The target is an alanine, arginine and proline rich protein from Mycobacteriaceae: MAFADAALRRVLEVIDRRRPVTQLRPLITPALTDTVLGLSRVPQSAAARLRRVRLRMVDGDDGPAAEVFGTYTRGPRVRAIAARITQEGERWRIVALEIG

The starting design is an 86-residue minibinder: MLKIKLEDLKSIKKVYSRIMPPGEQKKLFESFMKEILRIVEKKEKGEEVSLEEVEKKLEKYKDQFEPNYGDLVDELIEIVKEFLKS

In silico complex, binder last:
């Protein structure tokens, strides 16, 4: 799923201060934007690199949705990133986000 | 080659569980990850771990998941298999 991979990559890059939040804002909810900005205030020891993403497609209340299960690296550590995405019209959006 | 550690798998279990809806599939995922953690811990202690026995056990878990979890479960099984081969 091209959206899920791109969106999670942008989340990690904003947290790392490698991407302006304006390039993430249209892909996630406003509350989650604030969460990501909060995380970006903590200096990171190394750049995050998204590793792999797997999807569980589901039927949502108002159309397609998916649970997104990813891993990323930060230096020698493998960490988890997970999300729920929903399709709103022709656009996908992150509506839940967990970062380990 | 990326080398997964026990602590990385604990993080995966925690984070992935949090996105899953409450119910039997989430409970199954938590049991599946507990078994993975036991296997990895056994190998890290230097104990002999049979790849064939592990594969059989983890595939039995996979059979219990709804099909739309298949890609995730396959990924996690491959991670364990790579760990055991190293």
């Amino acid at each position: 799923m091209a959206f899920a991979d791109a969106a999670l990559r942008r989340v990690l890059e904003v947290i790392d201060r490698r991407r302006p939040v304006t390039q993430l804002r249209p892909l996630i909810t406003p509350a989650l934007t604030d969460t990501v900005l909060g995380l970006s205030r903590v200096p990171q020891s190394a750049a995050a690199r998204l590793r792999r993403v797997r999807l569980r497609m589901v039927d949502g209340d108002d159309g397609p949705a998916a649970e997104v299960f990813g891993t990323y690296t930060r230096g020698p550590r493998v960490r988890a990133i997970a999300a729920r995405i929903t399709q709103e019209g022709e656009r996908w959006r992150i509506v839940a986000l967990e970062i380990g | 080659m990326l080398k997964i550690k026990l602590e990385d798998l604990k993080s995966i279990k925690k984070v992935y569980s949090r996105i899953m809806p409450p119910g039997e599939q989430k409970k199954l995922f938590e049991s599946f990850m507990k078994e993975i953690l036991r296997i990895v811990e056994k190998k890290e202690k230097g104990e002999e771990v049979s790849l064939e026995e592990v594969e059989k056990k983890l595939e039995k878990y996979k059979d219990q998941f709804e099909p739309n979890y298949g890609d995730l479960v396959d990924e996690l099984i491959e991670i364990v298999k790579e760990f055991l081969k190293s």

The site lies mostly on the target's strands. Binder helix 1 crosses a largely nonpolar patch around target F69, A80 and A82, while helix 4 faces target R51, R52, R54 and R56. All structures and binding effects here are computed, not measured. Each candidate mutates the incumbent, the best binder so far, and residues belong to the binder unless marked as the target's.

Candidate 1 combines L2I, R18K and I19T. L2 touches target R51, T73 and V78, and R18 touches target E98. I19 spans target F69, A82, A83, A96 and E98. For this variant, predicted affinity relative to the incumbent falls. K18 still meets target E98, but I2 keeps only target T73, and T19 only target A82 and E98. The smaller, polar threonine probably covers the patch poorly, though its effect is not isolated.

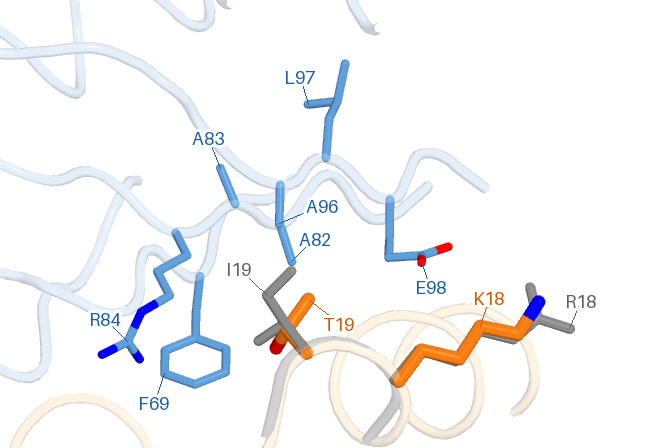
I19T and R18K near target F69, A82 and E98, with old side chains gray, new ones orange and target residues blue. These views use one predicted model apiece and draw its polar contacts as dashes; the text goes by what most predictions agree on, which may be fewer bonds.

Candidate 2 carries E66R, D71Q and E75K. E66 forms a salt bridge with target R56, D71 rests against target R54, and E75 pairs with target R51, R52 and R54. In a word, the prediction is worse. Q71 preserves its contact, but R66 and K75 put positive charge beside target R56 and R54, likely turning attraction into repulsion.

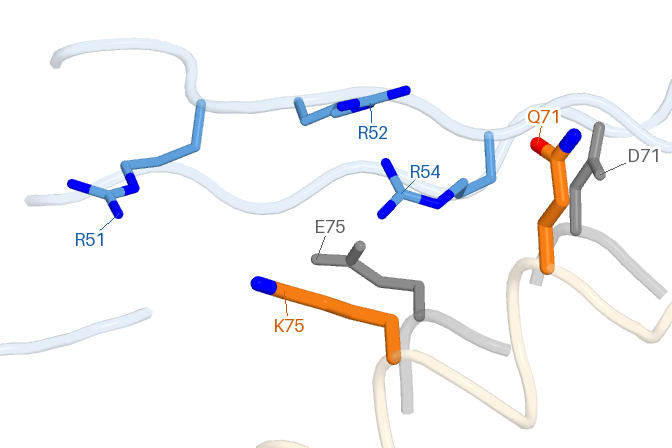
E75K and D71Q with target R51, R52 and R54.

Candidate 3 introduces D8N and Y16N. D8 pairs with target R77 and touches target V78. Y16 lies against target F69, G70 and A80, hydrogen bonding to the glycine backbone. In silico, affinity declines sharply. N8 trades its salt bridge for a bond to the backbone of target V78, and N16 reaches only target F69. Lost aromatic packing and lost charge pairing may both contribute.

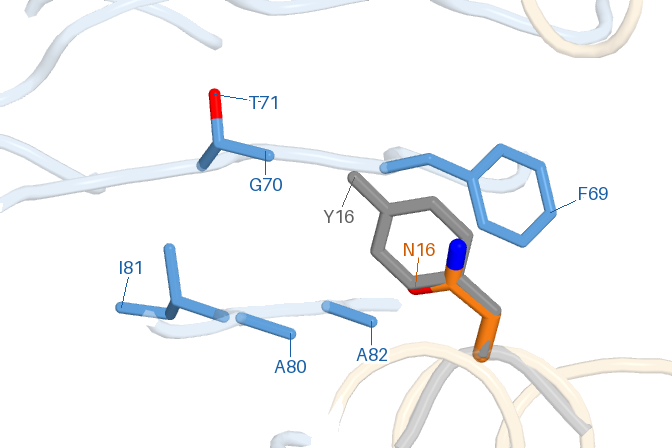
Y16N with target F69, G70 and A80.

Candidate 4 makes E7R, I12E and I79V. E7 pairs with target R77, I12 sits on target A80, and I79 grazes target R51. Predicted affinity falls steeply. The binder cannot be placed with confidence, so its new contacts are unknown. Pressing a charged glutamate onto a nonpolar surface is one plausible cause.

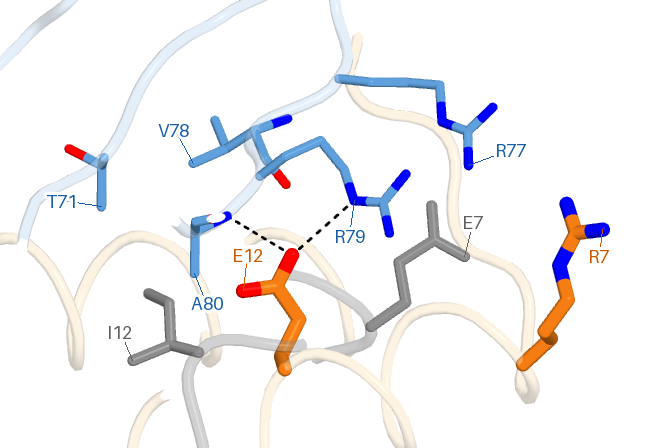
I12E and E7R with target R77, V78 and A80.

Candidate 5 joins E7R with Y69F. E7 pairs with target R77, while Y69 contacts target R56 and F69 and hydrogen bonds to target R56 and E67. The computed verdict is neutral, and the incumbent stays. R7 now faces a like charge, and the new phenylalanine keeps the packing without the hydrogen bonds. Neither that salt bridge nor the hydroxyl seems essential, which also suggests that E7R alone does not explain candidate 4.

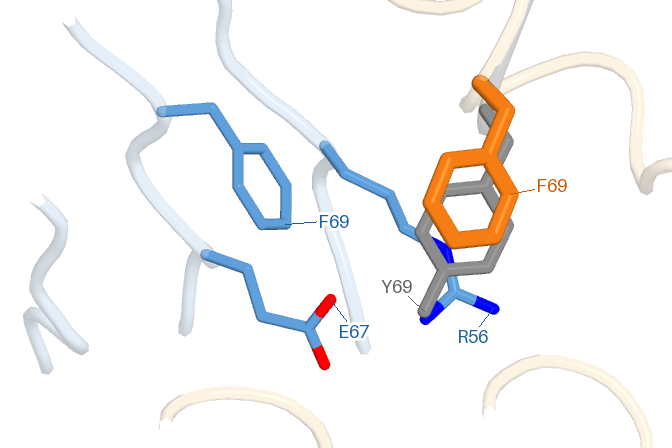
Binder Y69F with target R56, E67 and F69.

Candidate 6 combines I12V, P21E and E75D. I12 sits on target A80, P21 scarcely reaches target R56, E67 and R84, and E75 pairs with target R51, R52 and R54. In silico, affinity improves, and this candidate becomes the incumbent. V12 keeps its contact, and D75 still pairs with target R52 and R54. E21 touches target V58, forms a salt bridge with target R84 and bonds through its backbone to target E67, despite their like charges. These added loop contacts are a likely source of the gain, although the mutations are not separated.

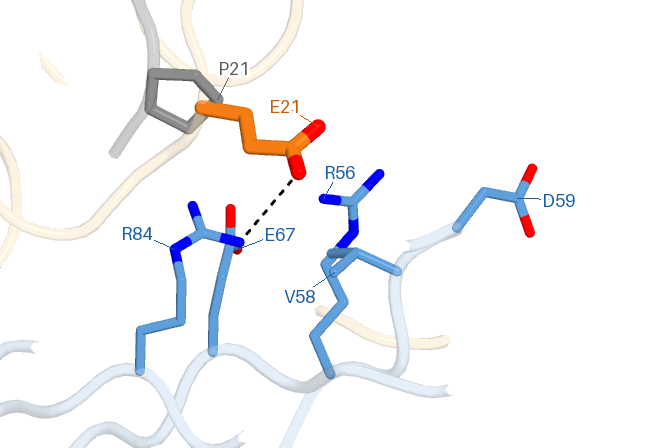
P21E with target V58, E67 and R84.

Candidate 7 carries V12L and E21F. V12 touches target A80, and E21 engages target V58, E67 and R84. Predicted affinity stays level, and neither mutation is kept. L12 holds the same contact, while F21 retains the backbone bond and lies against the same neighbors. Added packing and relief from the nearby acid may offset the lost salt bridge.

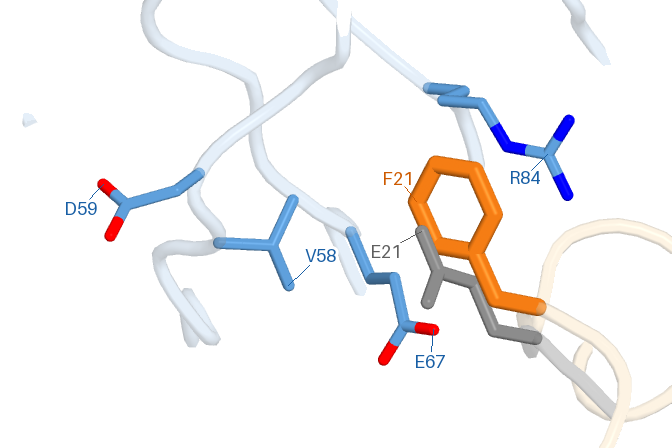
E21F with target V58, E67 and R84.

Candidate 8 introduces N68Q and D71E. In the incumbent, N68 leans on target R56 and D71 on target R54. In a word, the prediction is better, and both mutations are carried forward. Q68 hydrogen bonds to the backbone of target M57, E71 adds a salt bridge with target R54, and Y16 gains a bond to target T71. Each new side chain is a methylene longer, which probably helps its polar end reach a partner.

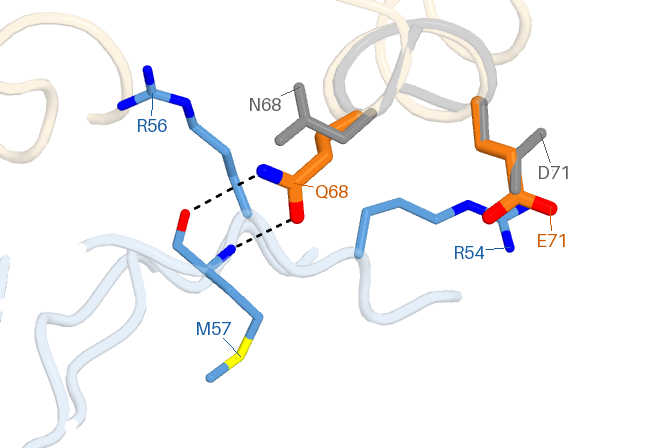
N68Q and D71E with target R54, R56 and M57.

Candidate 9 makes D8E, E66M and Q68R. D8 pairs with target R77 and E66 with target R56, while Q68 meets target R56 and M57. In silico, affinity declines greatly. E8 shifts to target V78, M66 hardly reaches the target, and R68 keeps the glutamine's contacts while setting positive charge beside target R56. Lost salt bridges and added repulsion are the likely causes.

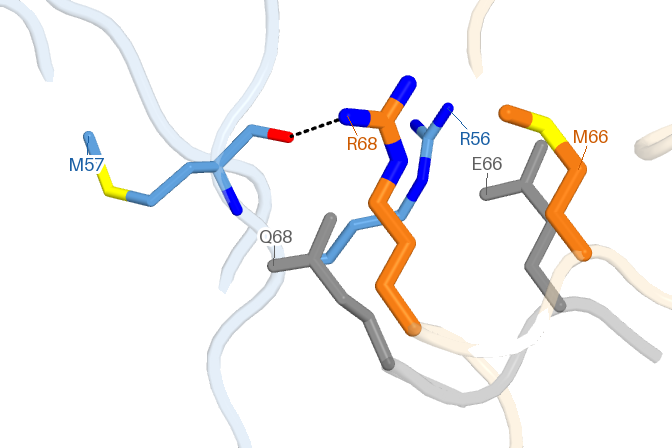
Q68R and E66M with target R56 and M57.

Candidate 10 joins M20N with E66Q. M20 rests on target F69, and E66 pairs with target R56. Predicted affinity falls. N20 gives up its packing for a backbone hydrogen bond to target R56, and Q66 has no stable partner. The binder also shifts, and Y16 loses hold of target G70, so the cost may extend beyond the mutated positions.

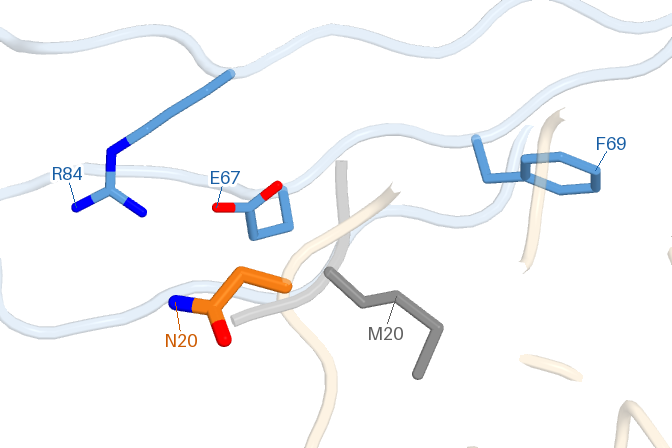
M20N with target E67, F69 and R84.

Candidate 11 carries K3E and Q68G. K3 touches target P76 and bonds to it backbone to backbone, while Q68 meets target R56 and M57. The computed verdict is neutral, leaving the incumbent in place. E3 keeps the same contacts, as suits a main-chain interaction, and G68 makes almost none. The glutamine thus seems dispensable, hinting that D71E matters more in candidate 8.

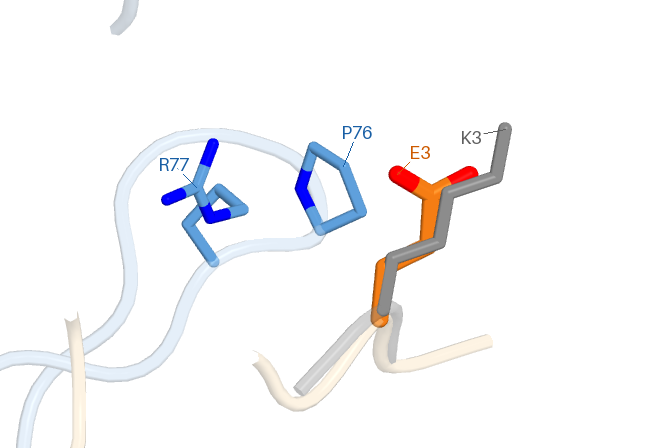
K3E with target P76 and R77.

Candidate 12 introduces V15R and Q68D. V15 covers target A80, I81, A82 and E98, and Q68 meets target R56 and M57. In silico, affinity declines. R15 gains a salt bridge with target E98 and a bond to the backbone of target I99, but leaves target I81 and A82. D68 loses its bond to target M57, and V12 leaves target A80. The new polar contacts may not repay the lost nonpolar fit.

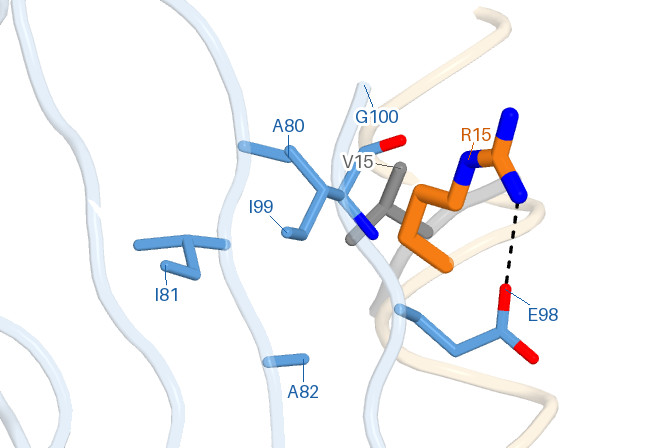
V15R with target A80, E98 and I99.

Candidate 13 makes E7Q and Y16K. E7 pairs with target R77, while Y16 contacts target F69, G70, T71 and A80. Predicted affinity falls sharply. Q7 only brushes its partner. K16 keeps target F69 and pairs with target E67, but abandons the tyrosine's other contacts, and M20 and E21 lose contacts too. Since candidate 5 tolerates losing the E7 salt bridge, Y16K is the likelier cause.

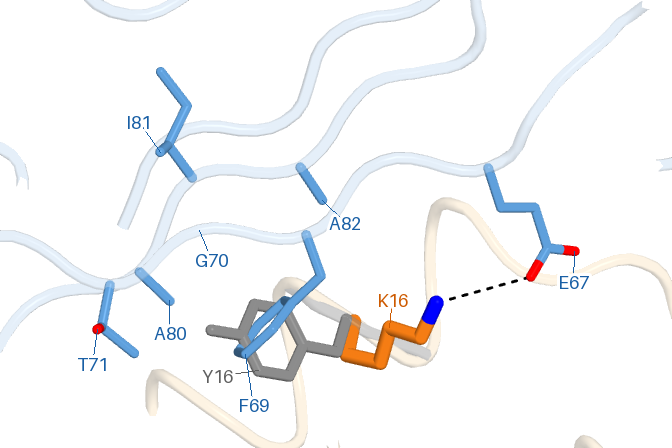
Y16K with target E67, F69, G70 and T71.

Candidate 14 combines D8E and R18W. D8 forms a salt bridge with target R77, as R18 does with target E98. In a word, the prediction is worse. E8 still touches target R77, and W18 spreads over target A96, L97 and E98, but neither makes a salt bridge. Broader packing apparently does not compensate, and at position 8 a longer acid seems poorly placed for pairing.

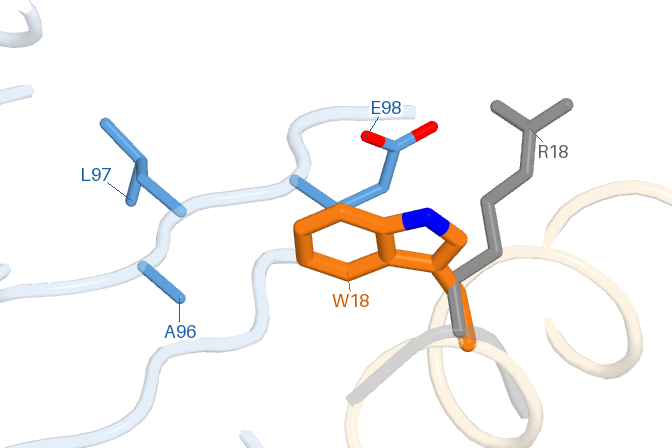
R18W with target A96, L97 and E98.

Candidate 15 carries L2M, E21N and D75I. L2 touches target P76 and V78, E21 engages target V58, E67 and R84, and D75 pairs with target R52 and R54. In silico, affinity declines steeply. M2 touches target T73 and V78, N21 hydrogen bonds to target E67 and R84, and I75 merely rests against its arginines. Because position 21 can lose its charge in candidate 7, suspicion falls mainly on the missing acid at 75.

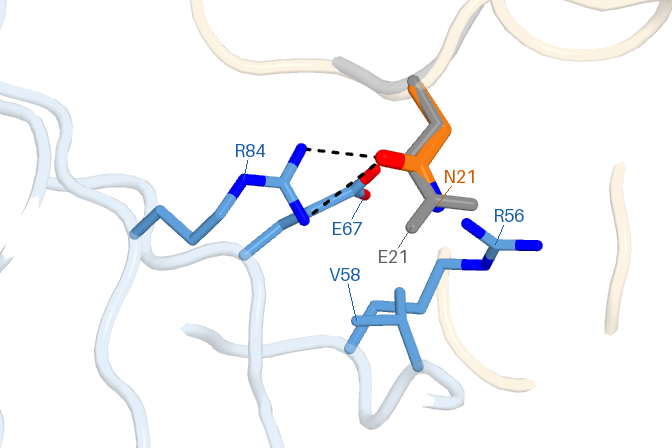
E21N with target V58, E67 and R84.

Candidate 16 introduces Y16R, E66Y and L72F. Y16 contacts target F69, G70, T71 and A80, E66 pairs with target R56, and L72 touches target R54 and F69. Predicted affinity falls greatly. R16 preserves the hydrogen bonds but loses packing against target G70 and A80. Y66 touches target R56 without a salt bridge, and F72 keeps the leucine's neighbors. Hydrogen bonds alone may not replace the ring at 16, though the other mutations could share the cost.

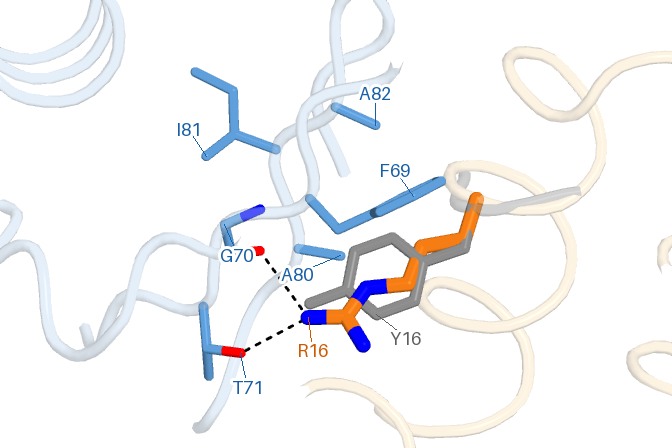
Y16R with target F69, G70, T71 and A80.

Candidate 17 makes L2F, V15I and D75N. L2 touches target P76 and V78, V15 covers target A80, I81, A82 and E98, and D75 pairs with target R52 and R54. The computed verdict is much worse. F2 reaches target R51 and T73, while it and K3 leave target P76. I15 exchanges target A82 for target I99 and G100, and N75 only hydrogen bonds to target R52. Lost charge at 75 is again a plausible, unisolated cause.

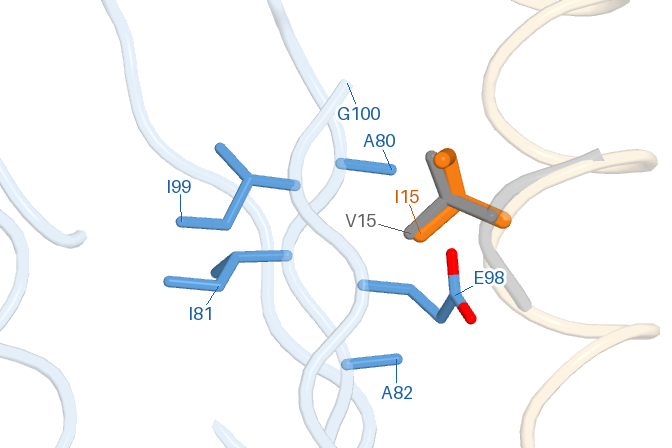
V15I with target A80, I81, E98 and I99.

The best design overall is candidate 8, which carries I12V, P21E, N68Q, D71E and E75D and is predicted to bind far better than the start, with a confidently modelled interface: MLKIKLEDLKSVKKVYSRIMEPGEQKKLFESFMKEILRIVEKKEKGEEVSLEEVEKKLEKYKDQFEPQYGELVDDLIEIVKEFLKS

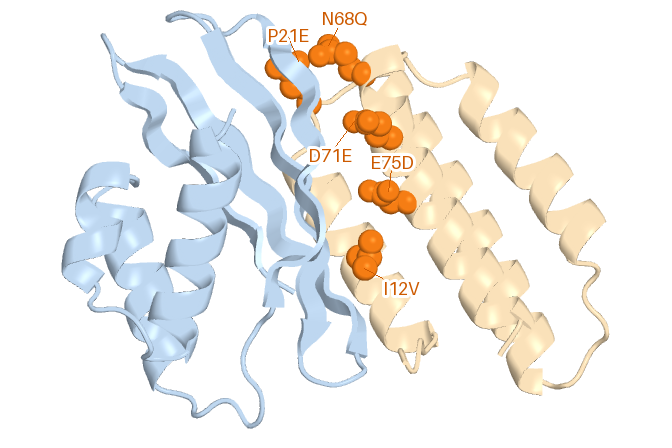
The final complex, with the target pale blue, the binder pale orange and side chains that differ from the start as orange spheres.

The predictions favor a nonpolar center flanked by complementary charges, with the caveat that every candidate changes several positions. At the center, they favor tyrosine at 16, which both packs and hydrogen bonds, supported by hydrophobic V15, I19, M20 and L72, an aliphatic residue at 12 and an aromatic ring at 69. Around it, they favor acids at 66, 71 and 75 facing target R52, R54 and R56, aspartate at 8 facing target R77, and arginine at 18 facing target E98. Glutamate or phenylalanine suits position 21, while positions 3 and 7 appear permissive and 68 tolerates glycine. They disfavor neutralizing or reversing the acids at 66 and 75, adding positive charge beside target R54 and R56, and replacing the central packing residues with charged or small polar side chains.